The starting design is a 64-residue helical minibinder, and the model cannot say with confidence how it sits on its target, a DUF676 domain-containing protein from Acaryochloris. All structures and binding effects described here are computed, not measured.

Target sequence: MKVLLIHGLGRSPLSVFGLSQYLQQAGYRTELFGYSSQIESYAQIIERLQHRLGELEPERYGIIAHSLGAVLVRSVITPHSSFTPNPVILLGPPNQSPRIAQLAQRLSPLSPFAGECLQNLADPSFYQQLPNLAIPHIIIAGTNGPRGTWSFFGNEVNDGILTLKEMQLEDCSRSIILPVNHIQMLNNPLVQQTILQILADPASKLEAHPI

Starting binder: MKYEFEIDENDEDAMKRLEYLMKVYVYIFRPDVDPEIPSEEKQEILTEEELKGIEEAAKEEMAQ

Each trial makes one or more substitutions in the parent, the best binder so far, and is judged against it.

Trial 1 changes Tyr20 to Leu and Tyr25 to Thr in the binder's first helix. With the parent's placement uncertain, neither tyrosine has an identifiable partner. The pair is predicted to be damaging. The variant also fails to settle, so contacts cannot explain the cost of removing these rings.

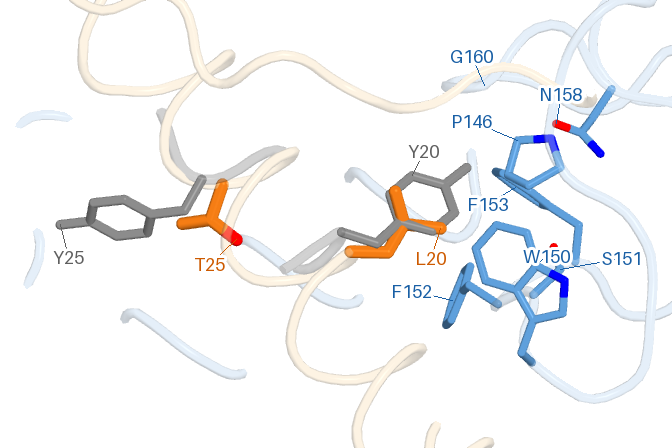
Tyr20 to Leu and Tyr25 to Thr, with old side chains in gray, new ones in orange and target residues, including Trp150, Phe152 and Phe153, in blue. These views use one predicted model apiece and draw its polar contacts as dashes; some don't hold up in repeat predictions, and the text doesn't count them.

Trial 2 changes Ile28 to Met, at another first-helix position with no defined contact. The substitution is predicted to be tolerated, with no real gain. Trading a branched hydrophobic side chain for a flexible one leaves the placement unresolved, and the parent stays.

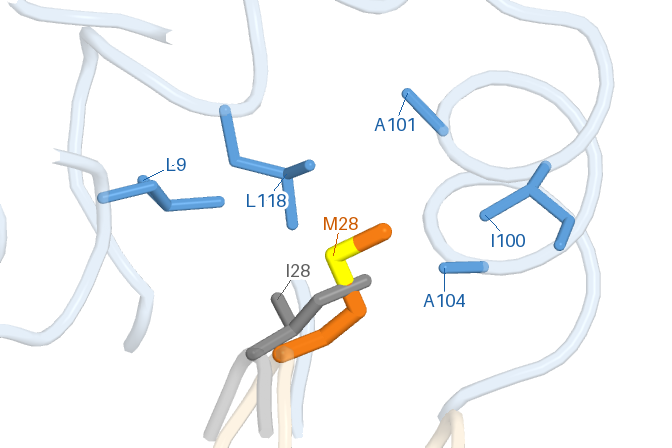
Ile28 to Met, with target residues including Leu9, Ile100 and Leu118.

Trial 3 combines Tyr20 to Lys with Ile54 to Ala in the third helix, again with no known partners. The variant comes out behind in the prediction. It has no reliable position, so blaming the lost hydrophobic bulk would be a guess.

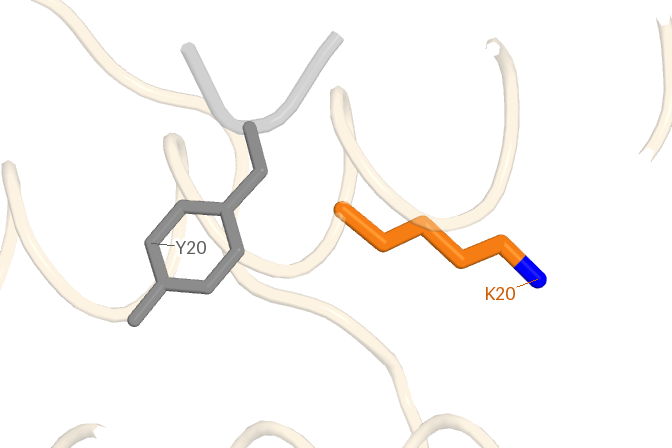
Tyr20 to Lys, with the old binder laid onto the new pose and no target residue close enough to draw.

Trial 4 changes Glu41 to Ala in the second helix, where the glutamate has no assigned contact. Predicted binding is about the same. Ala41 makes no consistent contact with the target and is not kept.

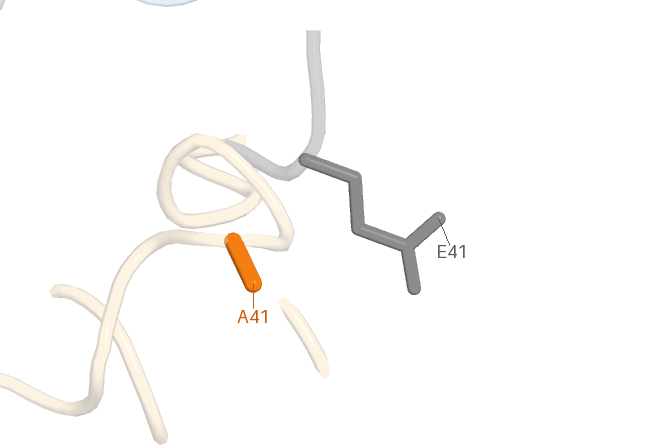
Glu41 to Ala, with the old binder overlaid on the new pose and no target residue in range.

Trial 5 changes Tyr27 to Asp in the first helix and Gln43 to Val in the second, neither with an established partner. Together they are predicted to weaken binding. An aromatic ring gives way to a charge and a polar group to a hydrophobic one, but there is no dependable interface to show which matters.

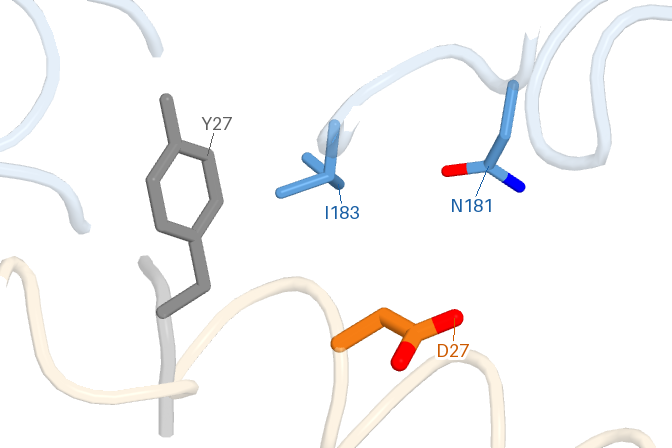
Tyr27 to Asp near target Asn181 and Ile183, with the old binder laid onto the new pose.

Trial 6 pairs Tyr20 to His with Glu40 to Trp in the second helix of the same unplaced parent. By the model, this variant is less likely to bind, and its position remains uncertain. Every replacement of Tyr20 has now fallen behind, though always alongside another substitution.

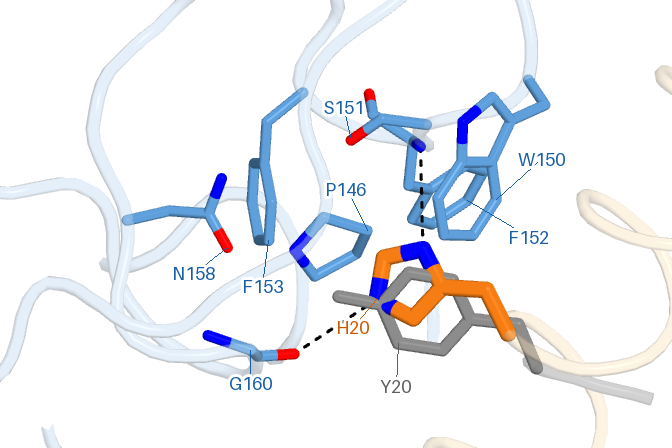
Tyr20 to His, with target residues including Trp150, Phe152 and Gly160.

Trial 7 changes Arg30 to Asp, reversing the charge of a binder loop residue with no defined partner. The prediction is essentially unchanged. The binder still finds no clear site, and arginine stays.

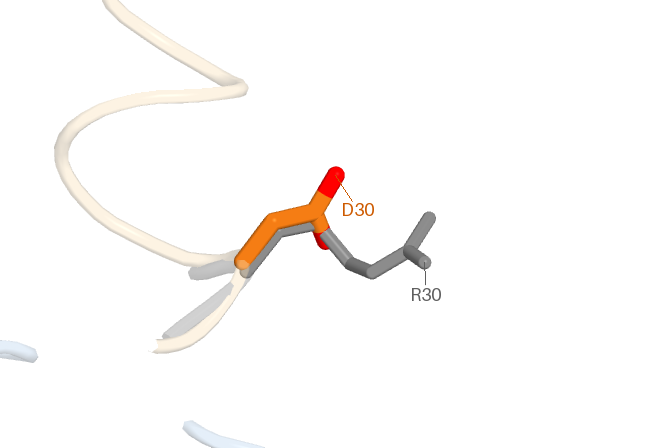
Arg30 to Asp, with no target residue near enough to show.

Trial 8 changes Ile28 to Arg and, in the third helix, Ala58 to Gly, both without known contacts. The combination is predicted to be damaging. Glycine tends to loosen helices and arginine is costly to bury, but with no trustworthy placement neither explanation can be checked.

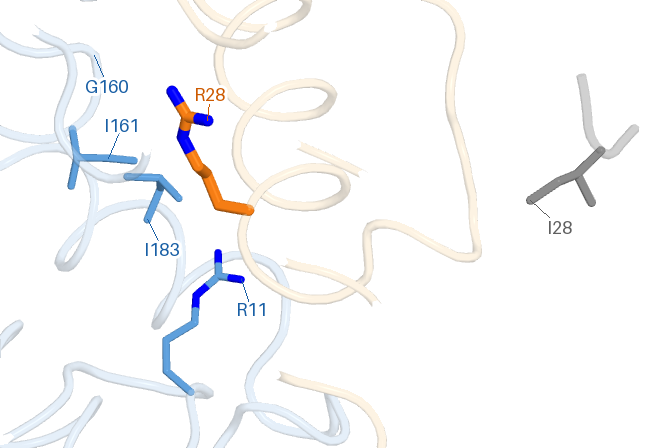
Ile28 to Arg near target Arg11, Ile161 and Ile183, with the old binder overlaid on the new pose.

Trial 9 changes Met62 to Tyr near the end of the third helix, where methionine has no identifiable partner. It comes out level in the prediction. Tyr62 rests against target Glu170, apparently to little effect, and the starting design remains the parent.

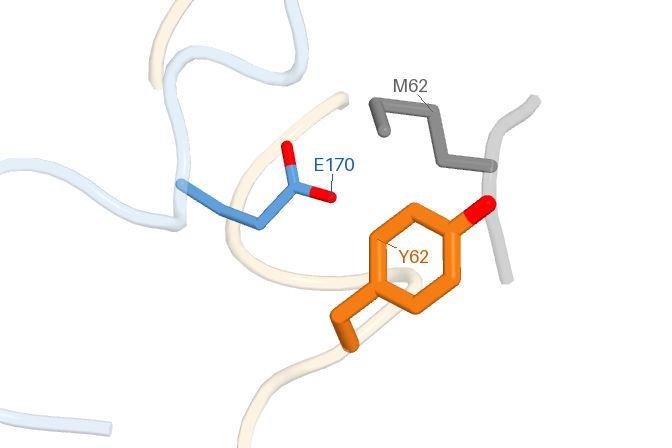
Met62 to Tyr beside target Glu170, with the old binder laid onto the new pose.

Trial 10 changes the neighboring Glu61 to Leu, again at a residue with no defined contact. This is predicted to strengthen binding greatly, and the variant becomes the parent. Leu61 lies against Phe152 in a target loop, and the binder now has a defined position. A leucine can cover an aromatic ring without the cost of stripping water from a carboxylate, which probably helps the wider interface form.

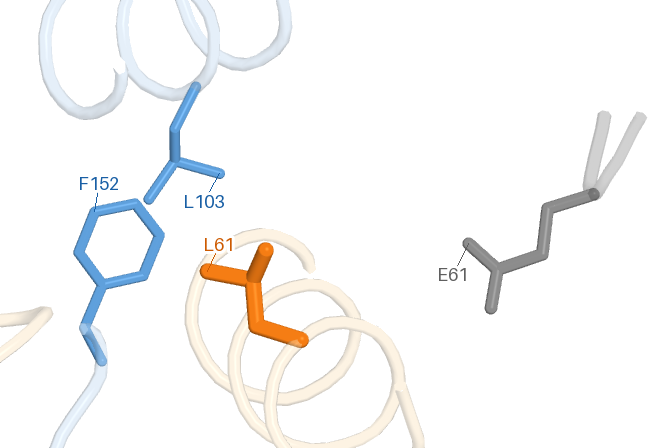
Glu61 to Leu near target Leu103 and Phe152, with the old binder overlaid on the new pose.

Trial 11 changes Tyr25 to Phe and Arg30 to Tyr. In the new parent, Tyr25 leans on target Leu107 and Leu110, while the backbone of Arg30 hydrogen-bonds to target Arg11. The variant comes out far behind in the prediction. Tyr30 keeps the backbone bond and reaches target Phe113, but Phe25 has no stable partner and the binder shifts. Binder Leu21 and Val24 pick up target Phe152 and Ile161, while binder Arg17 loses its hydrogen bond to the backbone of target Trp150. The shifted fit seems poorer, though this trial alone cannot say which substitution is responsible.

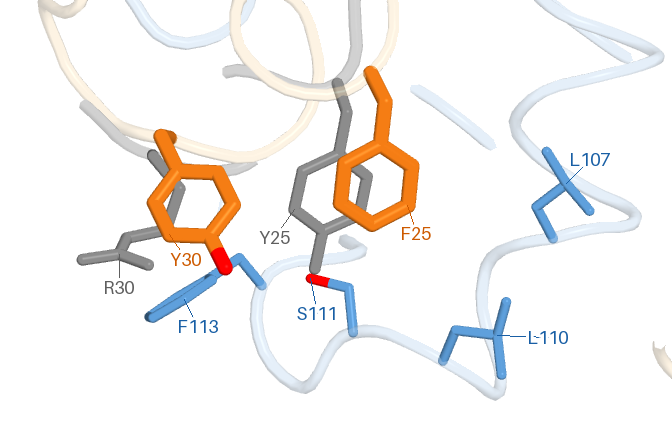
Tyr25 to Phe and Arg30 to Tyr, with target Leu107, Leu110, Ser111 and Phe113.

Trial 12 makes Tyr25 to Phe alone, removing just the hydroxyl from the ring beside target Leu107 and Leu110. It is predicted to be severely damaging. Phe25 moves to target Ala104 and Ser108, and the binder shifts again: its Tyr20 trades target Ile100 for Pro146, its Lys23 leaves Ile183, and its Arg17 loses the same hydrogen bond. This substitution could therefore account for the previous result. The hydroxyl has no identified hydrogen bond to the target, but it may keep the ring facing solvent and so hold the helix in register.

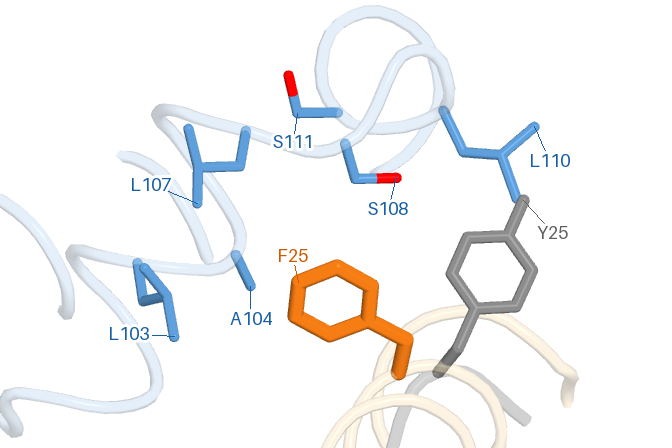
Tyr25 to Phe, with target residues including Ala104, Leu107, Ser108 and Leu110.

Trial 13 changes Arg17 to Met in the first helix and Glu36 to Ser in a loop. Arg17 lies along target Trp150 and hydrogen-bonds to the backbone of Thr149 and Trp150, while Glu36 touches and hydrogen-bonds to target Gln184. The pair is predicted to be advantageous and is carried forward. Met17 meets target Phe152, Ser36 only grazes Gln184, and binder Met62 gains a contact with Trp150. Hydrophobic cover for this aromatic loop may be worth more than the lost hydrogen bonds, although the credit cannot be divided between the substitutions.

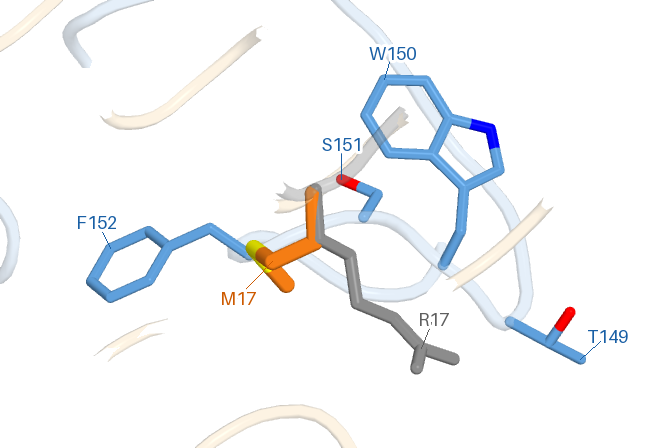
Arg17 to Met, with target Thr149, Trp150, Ser151 and Phe152.

Trial 14 changes Asp32 to Gly in a loop and Glu49 to Lys in the third helix. Asp32 has no lasting target contact, and Glu49 just brushes target Leu110. The variant comes out ahead in the prediction and becomes the parent. Lys49 sits more fully against Leu110, while Gly32 remains without a partner. Some contacts disappear, including binder Tyr25 with Leu110 and binder Phe29 with target Leu107, so the contacts offer no clear reason for the gain.

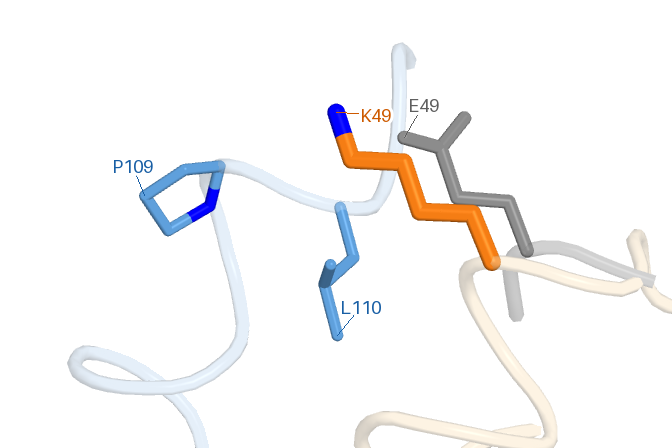
Glu49 to Lys beside target Pro109 and Leu110.

Trial 15 changes Lys49 to Glu, reverting the residue that rests on target Leu110 while keeping Gly32. The reversal is predicted to be tolerated, with little change either way, and the parent keeps lysine. Glu49 again only skims Leu110, so that contact seems to matter little. This points to Gly32 as the source of the earlier gain, perhaps because glycine lets the loop turn with less strain.

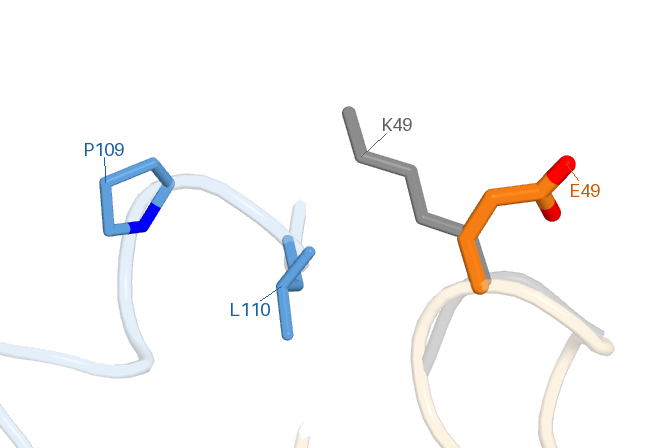
Lys49 to Glu beside target Pro109 and Leu110.

Trial 16 changes Tyr27 to Gln and Pro31 to Gln. Tyr27 nestles among target Arg11, Ile161 and Ile183, with its backbone hydrogen-bonded to Arg11, and the loop residue Pro31 touches target Gln38. By the model, the variant is far less likely to bind, and it can no longer be placed reliably. Flexible, polar glutamines probably replace neither the broad face of tyrosine nor the rigidity of proline, though either loss could dominate.

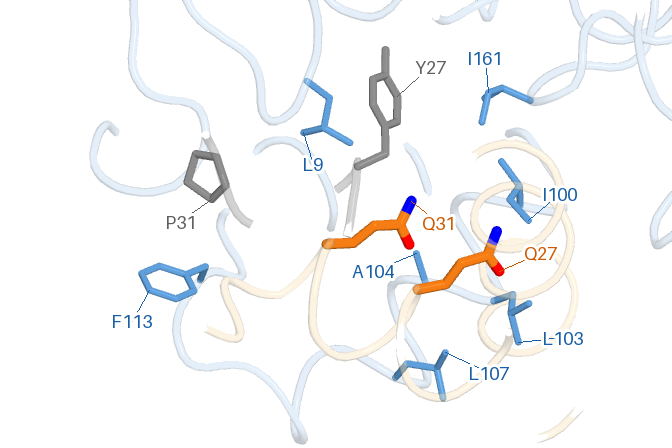
Tyr27 to Gln and Pro31 to Gln, with the variant laid onto the parent's pose and target residues including Leu9, Phe113 and Ile161.

Trial 17 changes Pro35 to Leu in a loop and Gly53 to Leu in the third helix. Pro35 contacts target Ile183, and Gly53 lies just within reach of target Leu107 and Leu110. The pair is predicted to weaken binding sharply. Leu35 keeps Ile183 and Leu53 meets Leu110, but binder Arg30 and Val33 lose their backbone hydrogen bonds to target Arg11, and binder Tyr20 leaves target Phe153. Removing proline may reshape the loop, or the bulk at position 53 may wedge the surfaces apart.

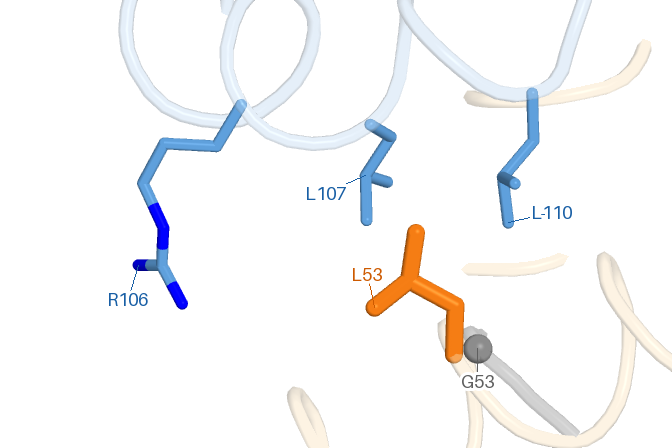
Gly53 to Leu, with target Arg106, Leu107 and Leu110.

Trial 18 changes Met17 to Arg and Ser36 to Glu, restoring the original residues. In this parent, Met17 contacts target Phe152 and Ser36 hydrogen-bonds to target Gln184. The variant falls far behind in the prediction. Arg17 returns to target Trp150 and the backbone of Thr149, while Glu36 makes only glancing contact with target Ile183 and Gln184. Binder Tyr20 loses Phe153 and binder Met62 loses Trp150, supporting the idea that the methionine and serine pair allows a closer fit around the aromatic loop.

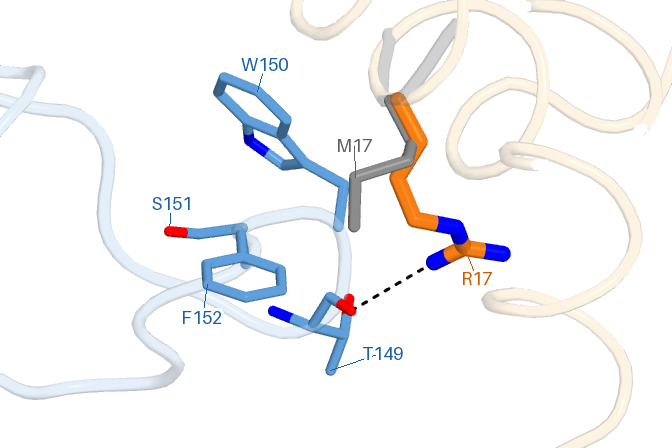
Met17 to Arg, with target Thr149, Trp150, Ser151 and Phe152.

The best design is the one from trial 14, carrying Arg17 to Met, Asp32 to Gly, Glu36 to Ser, Glu49 to Lys and Glu61 to Leu. It comes out far ahead of the start in the prediction, with a confidently modelled interface.

Final binder: MKYEFEIDENDEDAMKMLEYLMKVYVYIFRPGVDPSIPSEEKQEILTEKELKGIEEAAKELMAQ

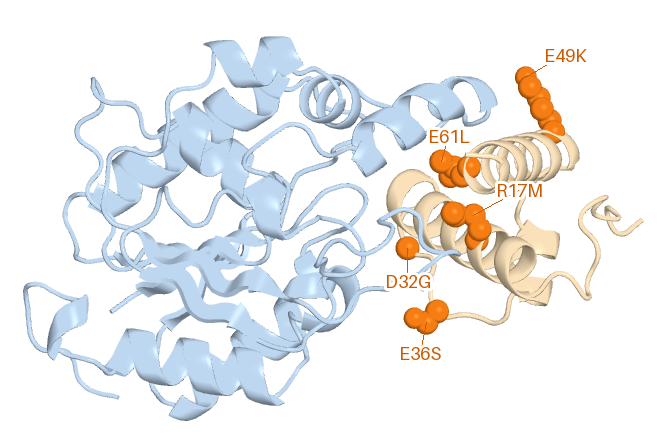
The whole final complex, with the target in pale blue, the binder in pale orange and side chains that differ from the start as orange spheres.

Against this target, the predictions favor hydrophobic cover for the loop bearing Trp150, Phe152 and Phe153. Leucine at binder position 61 has the clearest support, and Met17, Tyr20 and Met62 share that surface, with Met17 tested only alongside Ser36. Binder Tyr25 and Phe29 meet the target stretch from Ala104 to Leu118, while binder Tyr27 covers target Arg11, Ile161 and Ile183. The binder loop that follows offers backbone hydrogen bonds to Arg11, and fares best with prolines at 31 and 35, glycine at 32 and a small serine at 36. Position 49 accepts either lysine or glutamate.

The predictions argue against glutamate at 61, arginine at 17 together with glutamate at 36, and even the modest step from tyrosine to phenylalanine at 25. They also disfavor paired glutamines at 27 and 31, and paired leucines at 35 and 53. Added hydrophobic surface appears to help where it meets the target's aromatic loop and leaves the binder's own loop in place against Arg11.